An arginine on a surface loop marked one edge of this binding site, next to a helix and a strand bearing exposed hydrophobic side chains. It belonged to the target, a Peptidase M17 leucyl aminopeptidase N-terminal domain-containing protein from unclassified Deltaproteobacteria. The binder was a 116-residue nanobody. Nothing was measured at the bench: all structures and binding changes were computed.

Target sequence: MDFRFVSPDLRQLDSVGSEVLACCLFEDERPVRGLAGLLDWRMAARLSRWMASEALTGKSGEVVLISGKPRIPFEKLLLFGLGPVSRFDETVYLEIMHRMIDTLTGLRVRMAVIERPGRHQDALDALRALDLILEVCEEHGGQDLWTLVEELPDQKRMTQHLAEERRRKRLR

Starting nanobody: QVQLQESGGGLVQAGGSLRLSCVASGRLTDDNFMVWFRQAPGKERKFVAAIGRYVTIYAESVKGRFTISRDNAKNTVHLQMNSLKPEDTAVYYCHSSVPRSGDDYWGKGTQVTVSS

Backbone model:
């Protein structure tokens, strides 16, 4: 399984060429922030209006599939509810990560752009968050490529960490 | 060797309800990722709803109106469709997969027609 990176930037996301994007939203974060907030801006507040009607909630366990086209060049946007900001921790992070990989593999999606849960809140250290991603992916299998949405400093840290993990496995 | 058979389709007026069933010939467990798709004439097959071990997923166009559920004891998945609209008119297909295997199973479909 391979990992690539893209910045949380609409122009760079437009050029990735992936069919599927998975991102997250909190139940009680207003305005909608993170990657979902960027997408919402491009979609003329579509997600915010939907949340105002309570048809999209952001509660933990909620998963919604929408088409991003034409405004977002992803055929499938998967939206994962994170629950309240105040309750977000490593346990919730792992629950959402398991839900993401189960969803992708069940839909026969092998390549996706992924925003890790809670990225914009910086709730978990980036390398700890990456180790948990590696654990979930190794346990489940069935994925070929994840393009992680990360800020440049974290992309550099994660790239180095992945190279170290690959070298360590080869020496075994 | 899972065979899927849909039932419960038919003709209904806009605003009405239908309940689709998908019965499997083999054992269903929570490891089976069950999906409803629909296909209108001349259009591509589109996702409607899915149910897996830890997740229930809805397309935007049906969220709040449709409910997917599963009864593993009866090897059955249901789609409760409320507040039906003419644009819901399609052949509805049941699909089963096991995420860690290459096995995919499709039903033959059931017609839903929403008038006026």
């Amino acid at each position: 399984m391979d990992f690539r990176f893209v910045s949380p930037d609409l122009r760079q996301l437009d050029s990735v060429g992936s069919e599927v994007l998975a991102c997250c939203l909190f139940e009680d974060e207003r305005p909608v922030r993170g990657l979902a907030g960027l997408l919402d801006w491009r979609m003329a507040a579509r997600l915010s209006r939907w949340m105002a009607s309570e048809a999209l909630t952001g509660k933990s366990g909620e998963v919604v599939l929408i088409s991003g086209k034409p405004r977002i060049p992803f055929e499938k946007l998967l939206l994962f509810g994170l629950g309240p900001v105040s309750r977000f921790d490593e346990t919730v992070y792992l629950e959402i990560m398991h839900r993401m990989i189960d969803t992708l593999t069940g839909l026969r999606v092998r390549m996706a752009v992924i925003e890790r849960p809670g990225r914009h809140q910086d709730a978990l250290d980036a390398l700890r968050a990456l180790d948990l991603i590696l654990e979930v992916c190794e346990e489940h299998g069935g994925q070929d490529l994840w393009t992680l949405v990360e800020e440049l400093p974290d992309q550099k840290r994660m790239t180095q960490h992945l190279a170290e993990e690959r070298r360590r496995k080869r020496l075994r | 060797q899972v065979q899927l058979q849909e039932s419960g389709g038919g003709l209904v007026q806009a605003g009405g309800s239908l309940r689709l069933s998908c019965v499997a010939s083999g054992r269903l467990t929570d490891d089976n990722f069950m999906v409803w798709f629909r296909q209108a004439p001349g259009k591509e097959r589109k996702f409607v709803a899915a149910i897996g071990r830890y997740v229930t997923i809805y397309a935007e166009s049906v969220k709040g109106r449709f409910t997917i559920s599963r009864d593993n004891a009866k090897n059955t998945v249901h789609l409760q469709m409320n507040s039906l609209k003419p644009e819901d008119t399609a052949v509805y297909y049941c699909h089963s997969s096991v995420p860690r295997s290459g096995d995919d199973y499709w039903g033959k479909g059931t017609q839903v027609t929403v008038s006026s």

Numbering ran sequentially along each chain, without an antibody scheme. Initially, the binder's CDR3 loop met that arginine, Arg108, while CDR1 rested on target Gly106 and Leu107. CDR2 bridged the helix and strand, and framework residues extended the contact along the strand. Each candidate was built on and compared with the best design so far, called the reference.

## Candidate 1: F33M + T56V

Predicted affinity fell sharply with F33M + T56V. Binder Phe33 had rested on target Gly106 and Leu107, while binder Thr56 only grazed the strand. No reliable pose emerged, perhaps because flexible methionine substituted poorly for a flat ring.

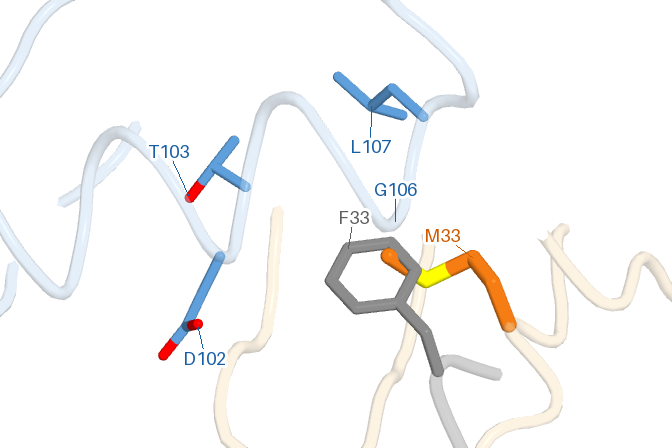
F33M is shown with the old side chain gray, the new one orange, and target Asp102, Thr103, Gly106 and Leu107 blue. The close-ups each come from a single predicted structure, whose polar contacts are dashed; the description keeps to bonds found in a majority of the models.

## Candidate 2: F33Y + D103N

F33Y + D103N also brought a large fall in predicted affinity. Tyrosine added a hydroxyl to the CDR1 ring, and asparagine neutralized binder Asp103, which had a backbone hydrogen bond to target Arg108. The complex could not be modelled confidently, leaving the cause open.

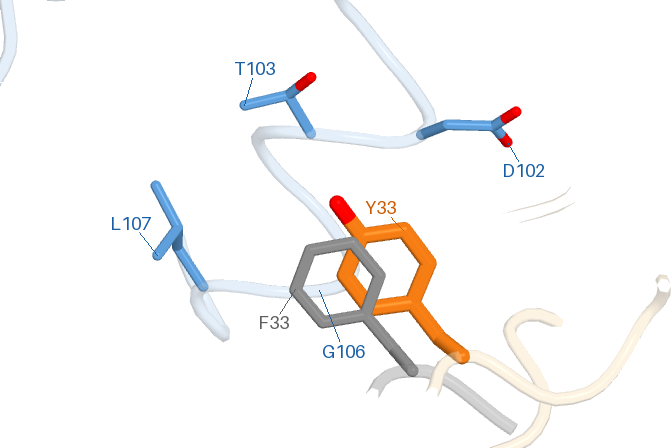
F33Y is shown beside target Asp102, Thr103, Gly106 and Leu107.

## Candidate 3: Y54L + V55L

With Y54L + V55L, predicted affinity fell steeply. In CDR2, Tyr54 had made a backbone hydrogen bond to target Arg99, and binder Val55 had nestled against target Val63 and Arg99. A longer side chain at 55 may have crowded that space, though the new pose was uncertain.

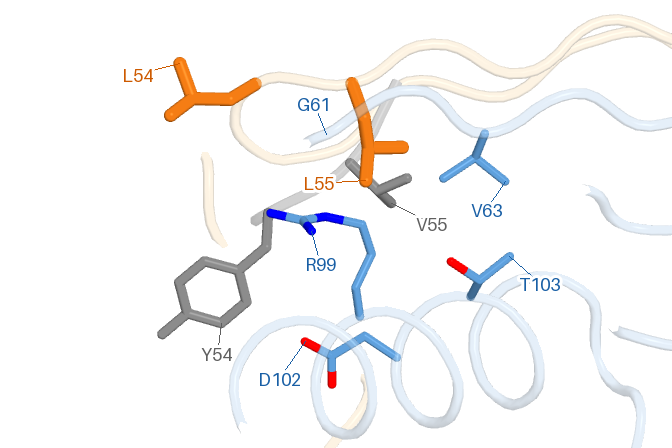
Y54L + V55L appears with target Val63, Arg99, Asp102 and Thr103.

## Candidate 4: Y58D + S97P

Y58D + S97P sent predicted affinity far down. Binder Tyr58 had paired backbones with target Leu65, and binder Ser97 had hydrogen-bonded to the backbone of target Gly106. No dependable pose remained. Either a charge beside the hydrophobic strand or proline's constraint on CDR3 could have been responsible.

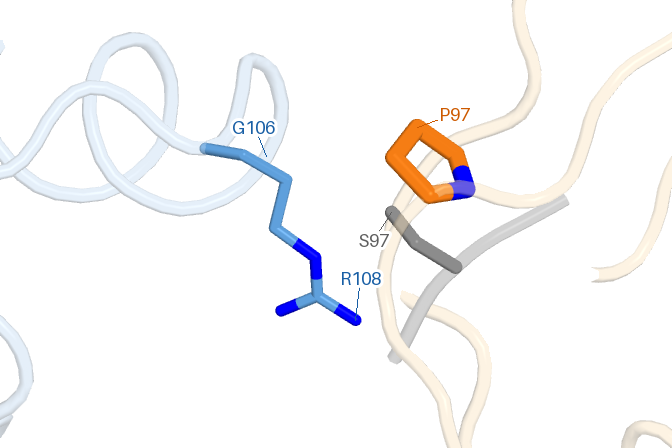
S97P is laid onto the reference pose beside target Gly106 and Arg108.

## Candidate 5: P99K + G102T

Predicted affinity rose with P99K + G102T, which became the reference. Binder Pro99 had touched target Thr105 and made a backbone hydrogen bond to Arg108; lysine instead lay against target His140. Binder position 102 stayed peripheral. Longer reach or a reshaped loop may have helped.

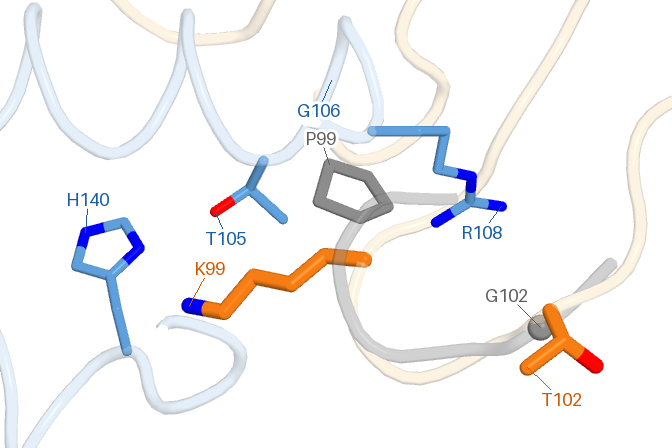
P99K + G102T is shown with target Thr105, Gly106, Arg108 and His140.

## Candidate 6: F33T + Y54I

F33T + Y54I caused a steep fall in predicted affinity. In the new reference, binder Phe33 covered target Thr103, Gly106 and Leu107, and binder Tyr54 leaned on target His98 and Asp102. Removing both rings probably sacrificed packing, and the nanobody could not be placed reliably.

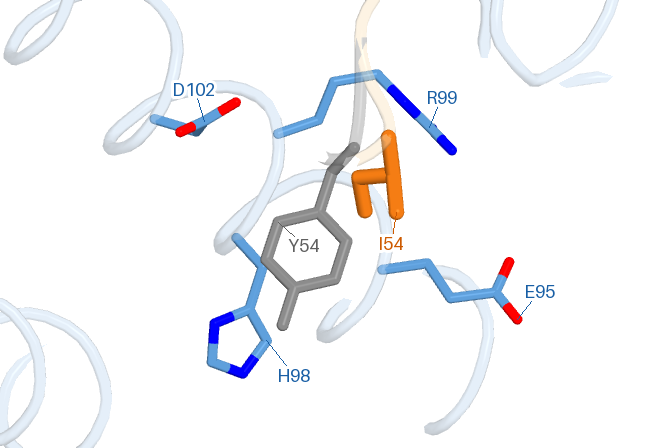
Y54I is laid onto the reference pose near target Glu95, His98, Arg99 and Asp102.

## Candidate 7: R53K + S97Y

Predicted affinity fell heavily with R53K + S97Y, and no clear pose was found. Lysine preserved the charge of binder Arg53, which had a backbone hydrogen bond to target Asp102. Tyrosine was the more drastic replacement, plausibly too bulky for serine's place beside target Gly106.

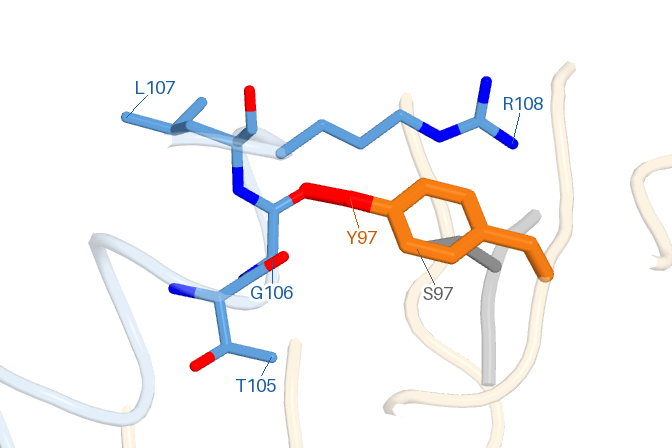
S97Y appears beside target Thr105, Gly106, Leu107 and Arg108.

## Candidate 8: F33Y + Y54F

F33Y + Y54F lowered predicted affinity greatly. The binder gained a hydroxyl on the ring facing target Leu107 and lost one from the ring facing target His98 and Asp102. Without a trustworthy pose, the contacts could not show which mattered.

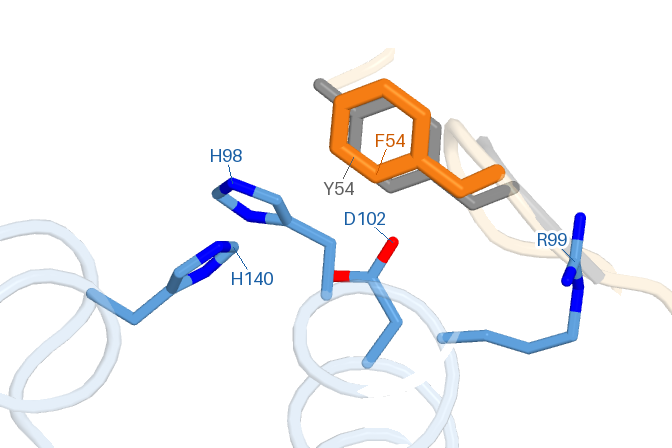
Y54F is shown with target His98, Arg99, Asp102 and His140.

## Candidate 9: R53E + D104E

With R53E + D104E, predicted affinity fell. Binder Glu53 had no stable contact, and neighboring Tyr54 stopped packing against target Asp102, possibly reflecting repulsion between the acids. Lengthening binder Asp104 to glutamate kept its charge but lost the salt bridge to target Arg108.

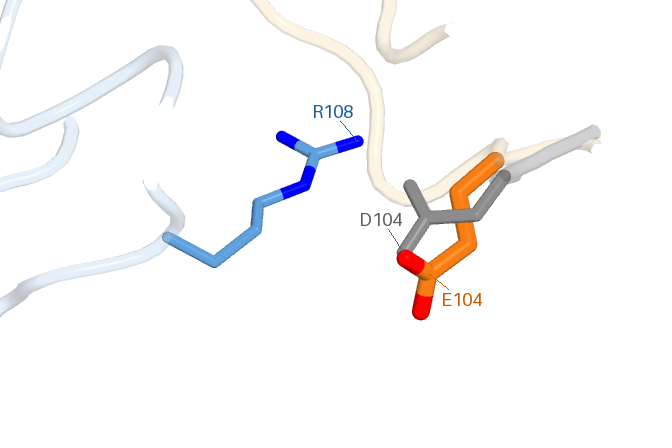
D104E is shown next to target Arg108.

## Candidate 10: V55T + S97T

V55T + S97T raised predicted affinity and was carried forward. Binder Thr55 left target Val63 but packed along Arg99, Asp102 and Thr103, gaining a hydrogen bond to Thr103 and a backbone one to Asp102. A valine-sized residue with a hydroxyl seemed suited to this polar helix face. Binder Thr97, which traded its bond to target Gly106 for packing against Arg108, may also have contributed.

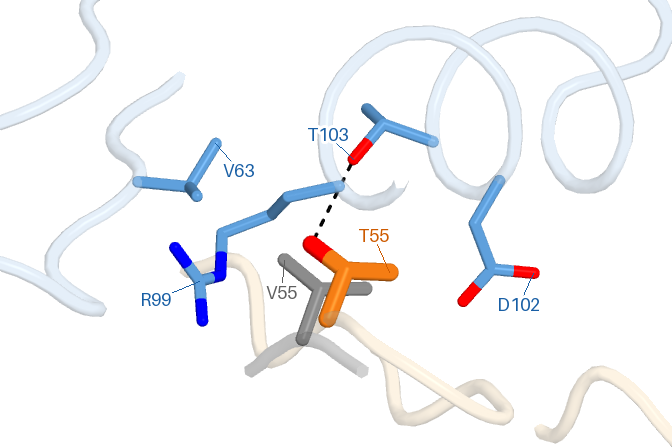
V55T appears among target Val63, Arg99, Asp102 and Thr103.

## Candidate 11: Y54N + T56L

Predicted affinity held about level with Y54N + T56L, so the reference stayed. Binder Asn54 gave up the ring's packing against target His98 and His140 but hydrogen-bonded to Asp102, and binder Leu56 hardly reached the target. New CDR3 bonds to target Gly106 and Arg108 may have offset losses elsewhere.

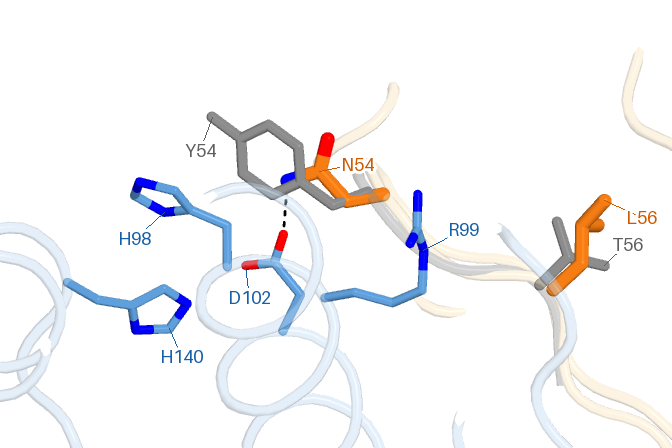
Y54N + T56L is shown with target His98, Arg99, Asp102 and His140.

## Candidate 12: T55Y + T56I

A large fall in predicted affinity followed T55Y + T56I, with no convincing pose. Binder Thr56 had been marginal, whereas Thr55 had fitted closely against the target helix. Tyrosine probably could not reproduce that compact, hydrogen-bonded fit.

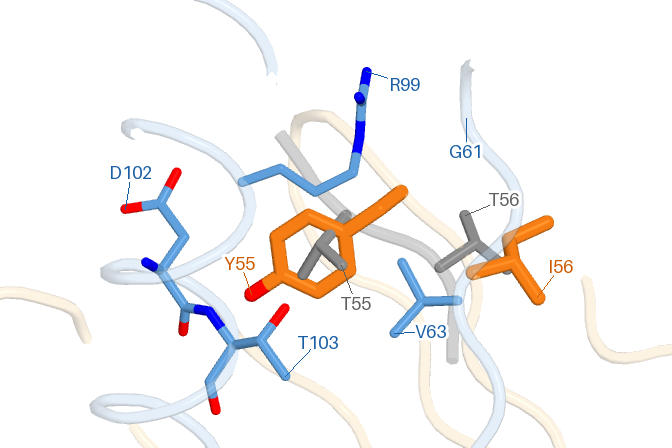
T55Y + T56I appears near target Gly61, Val63, Arg99, Asp102 and Thr103.

## Candidate 13: F33Y + R100K

F33Y + R100K made predicted affinity fall sharply. Binder Tyr33 reached further, onto target Asp102 and Thr103, while binder Arg53 and Tyr54 lost their backbone bonds to Asp102, suggesting that the hydroxyl displaced CDR2. Binder Lys100 also lacked arginine's hydrogen bond to the backbone of target Glu139.

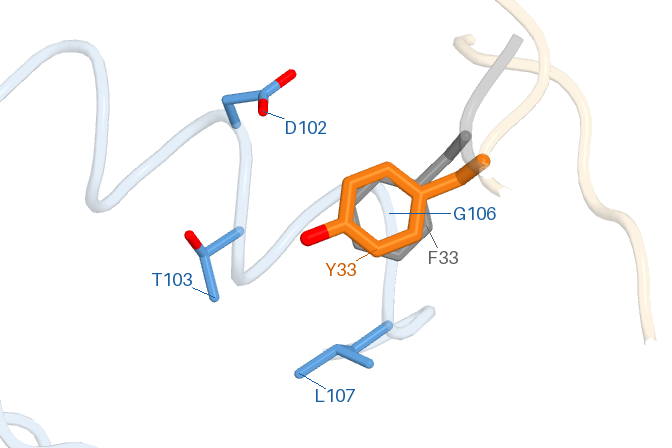
F33Y is drawn against target Asp102, Thr103, Gly106 and Leu107.

## Candidate 14: S101I + D104L

Predicted affinity plunged with S101I + D104L, and the pose became uncertain. Binder Ser101 had made a backbone hydrogen bond to target Arg108, which binder Asp104 only brushed in this reference. Hydrophobic replacements were probably a poor match for that charged surface.

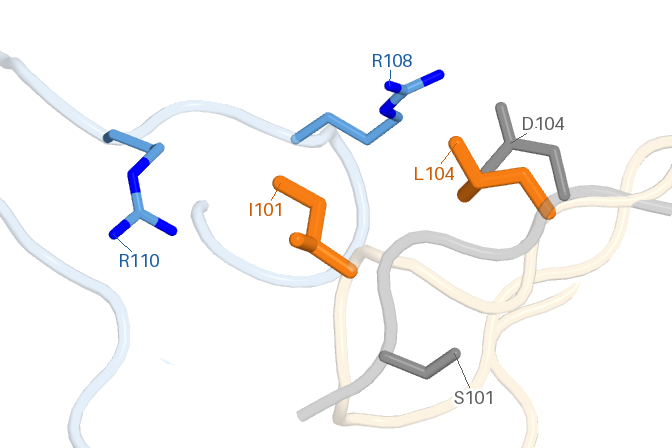
S101I + D104L is shown beside target Arg108 and Arg110.

## Candidate 15: I57V + T102P

With I57V + T102P, predicted affinity rose, giving a new reference. Binder Val57 still touched target Val63 and Thr103, and binder Pro102 remained peripheral. Elsewhere, binder Phe33 regained target Thr103, and binder Thr97 bonded to the backbone of target Gly106. A smaller side chain or a stiffer loop may have improved the seating.

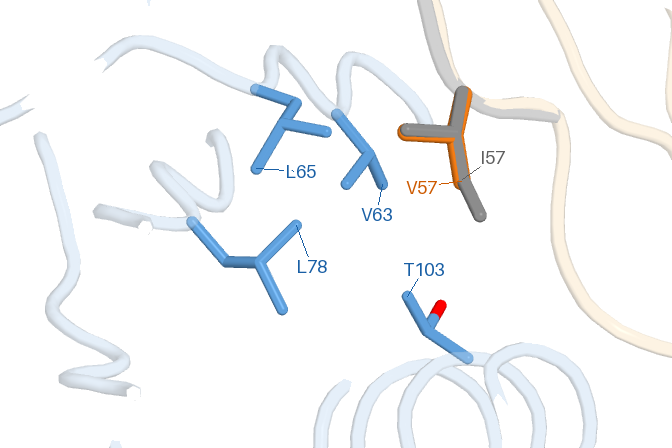
I57V appears with target Val63, Leu65, Leu78 and Thr103.

## Candidate 16: Y54N + T56I

Y54N + T56I left predicted affinity essentially unchanged and was not kept. Binder Asn54 again exchanged histidine packing for a hydrogen bond to target Asp102, perhaps compensating for backbone bonds lost by binder Arg53 and Thr55. Binder Ile56 only skimmed the target.

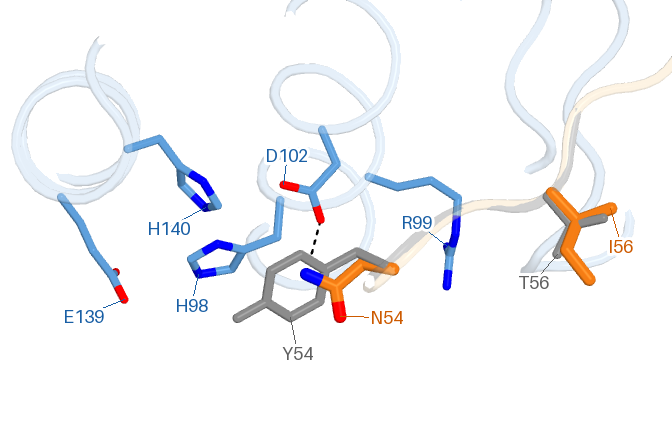
Y54N + T56I is shown near target His98, Arg99, Asp102, Glu139 and His140.

## Candidate 17: V57F + D104E

Predicted affinity fell far below the reference with V57F + D104E. Binder Phe57 reached target Leu107, binder Phe33 lost that contact, and backbone bonds from binder Tyr58 and Glu60 to the target strand broke. The ring may have wedged the surfaces apart, although D104E also lost the salt bridge to target Arg108.

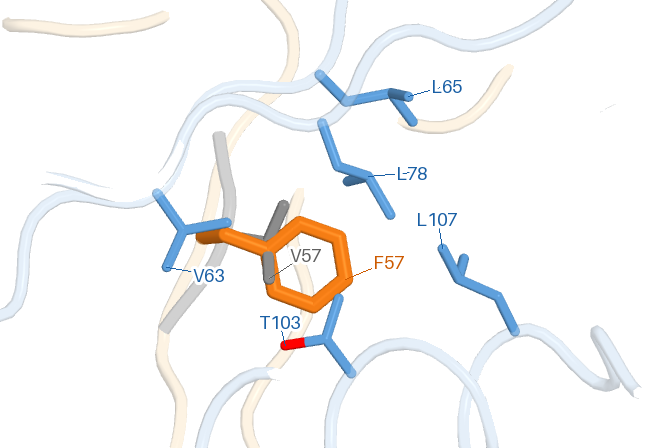
V57F is shown among target Val63, Leu65, Leu78, Thr103 and Leu107.

## The final design

Candidate 15 was the best overall, carrying V55T + I57V + S97T + P99K + G102P relative to the start. Its predicted affinity was far higher, and its interface was confidently modelled.

Final nanobody: QVQLQESGGGLVQAGGSLRLSCVASGRLTDDNFMVWFRQAPGKERKFVAAIGRYTTVYAESVKGRFTISRDNAKNTVHLQMNSLKPEDTAVYYCHSTVKRSPDDYWGKGTQVTVSS

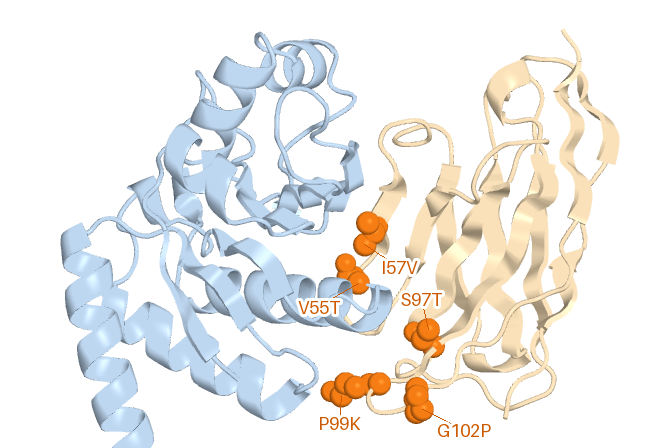
The final complex shows the target in pale blue and the binder in pale orange, with side chains that differ from the start as orange spheres.

The predictions favored a binder that paired with the target strand through the backbones of its Tyr58 and Glu60. Its framework supplied Phe47 against target Leu65 and Leu107, and salt bridges from Glu60 and Lys63 to target Arg46 and Glu62, respectively, although those framework residues were never varied.

At the center, they favored phenylalanine at binder position 33, small polar threonines at 55 and 97, and compact valine at 57. Position 54 accepted tyrosine or asparagine, and 56 tolerated leucine or isoleucine. In CDR3, the preferred arrangement had Lys99 against target His140, proline at binder position 102, and binder Ser101, Asp103 and Asp104 holding target Arg108 through backbone bonds and a salt bridge.

Replacements always came in pairs, so these individual preferences remained inferences. With that caution, the predictions argued against replacing binder Phe33 or Asp104, and against large side chains at binder positions 55, 57 and 97.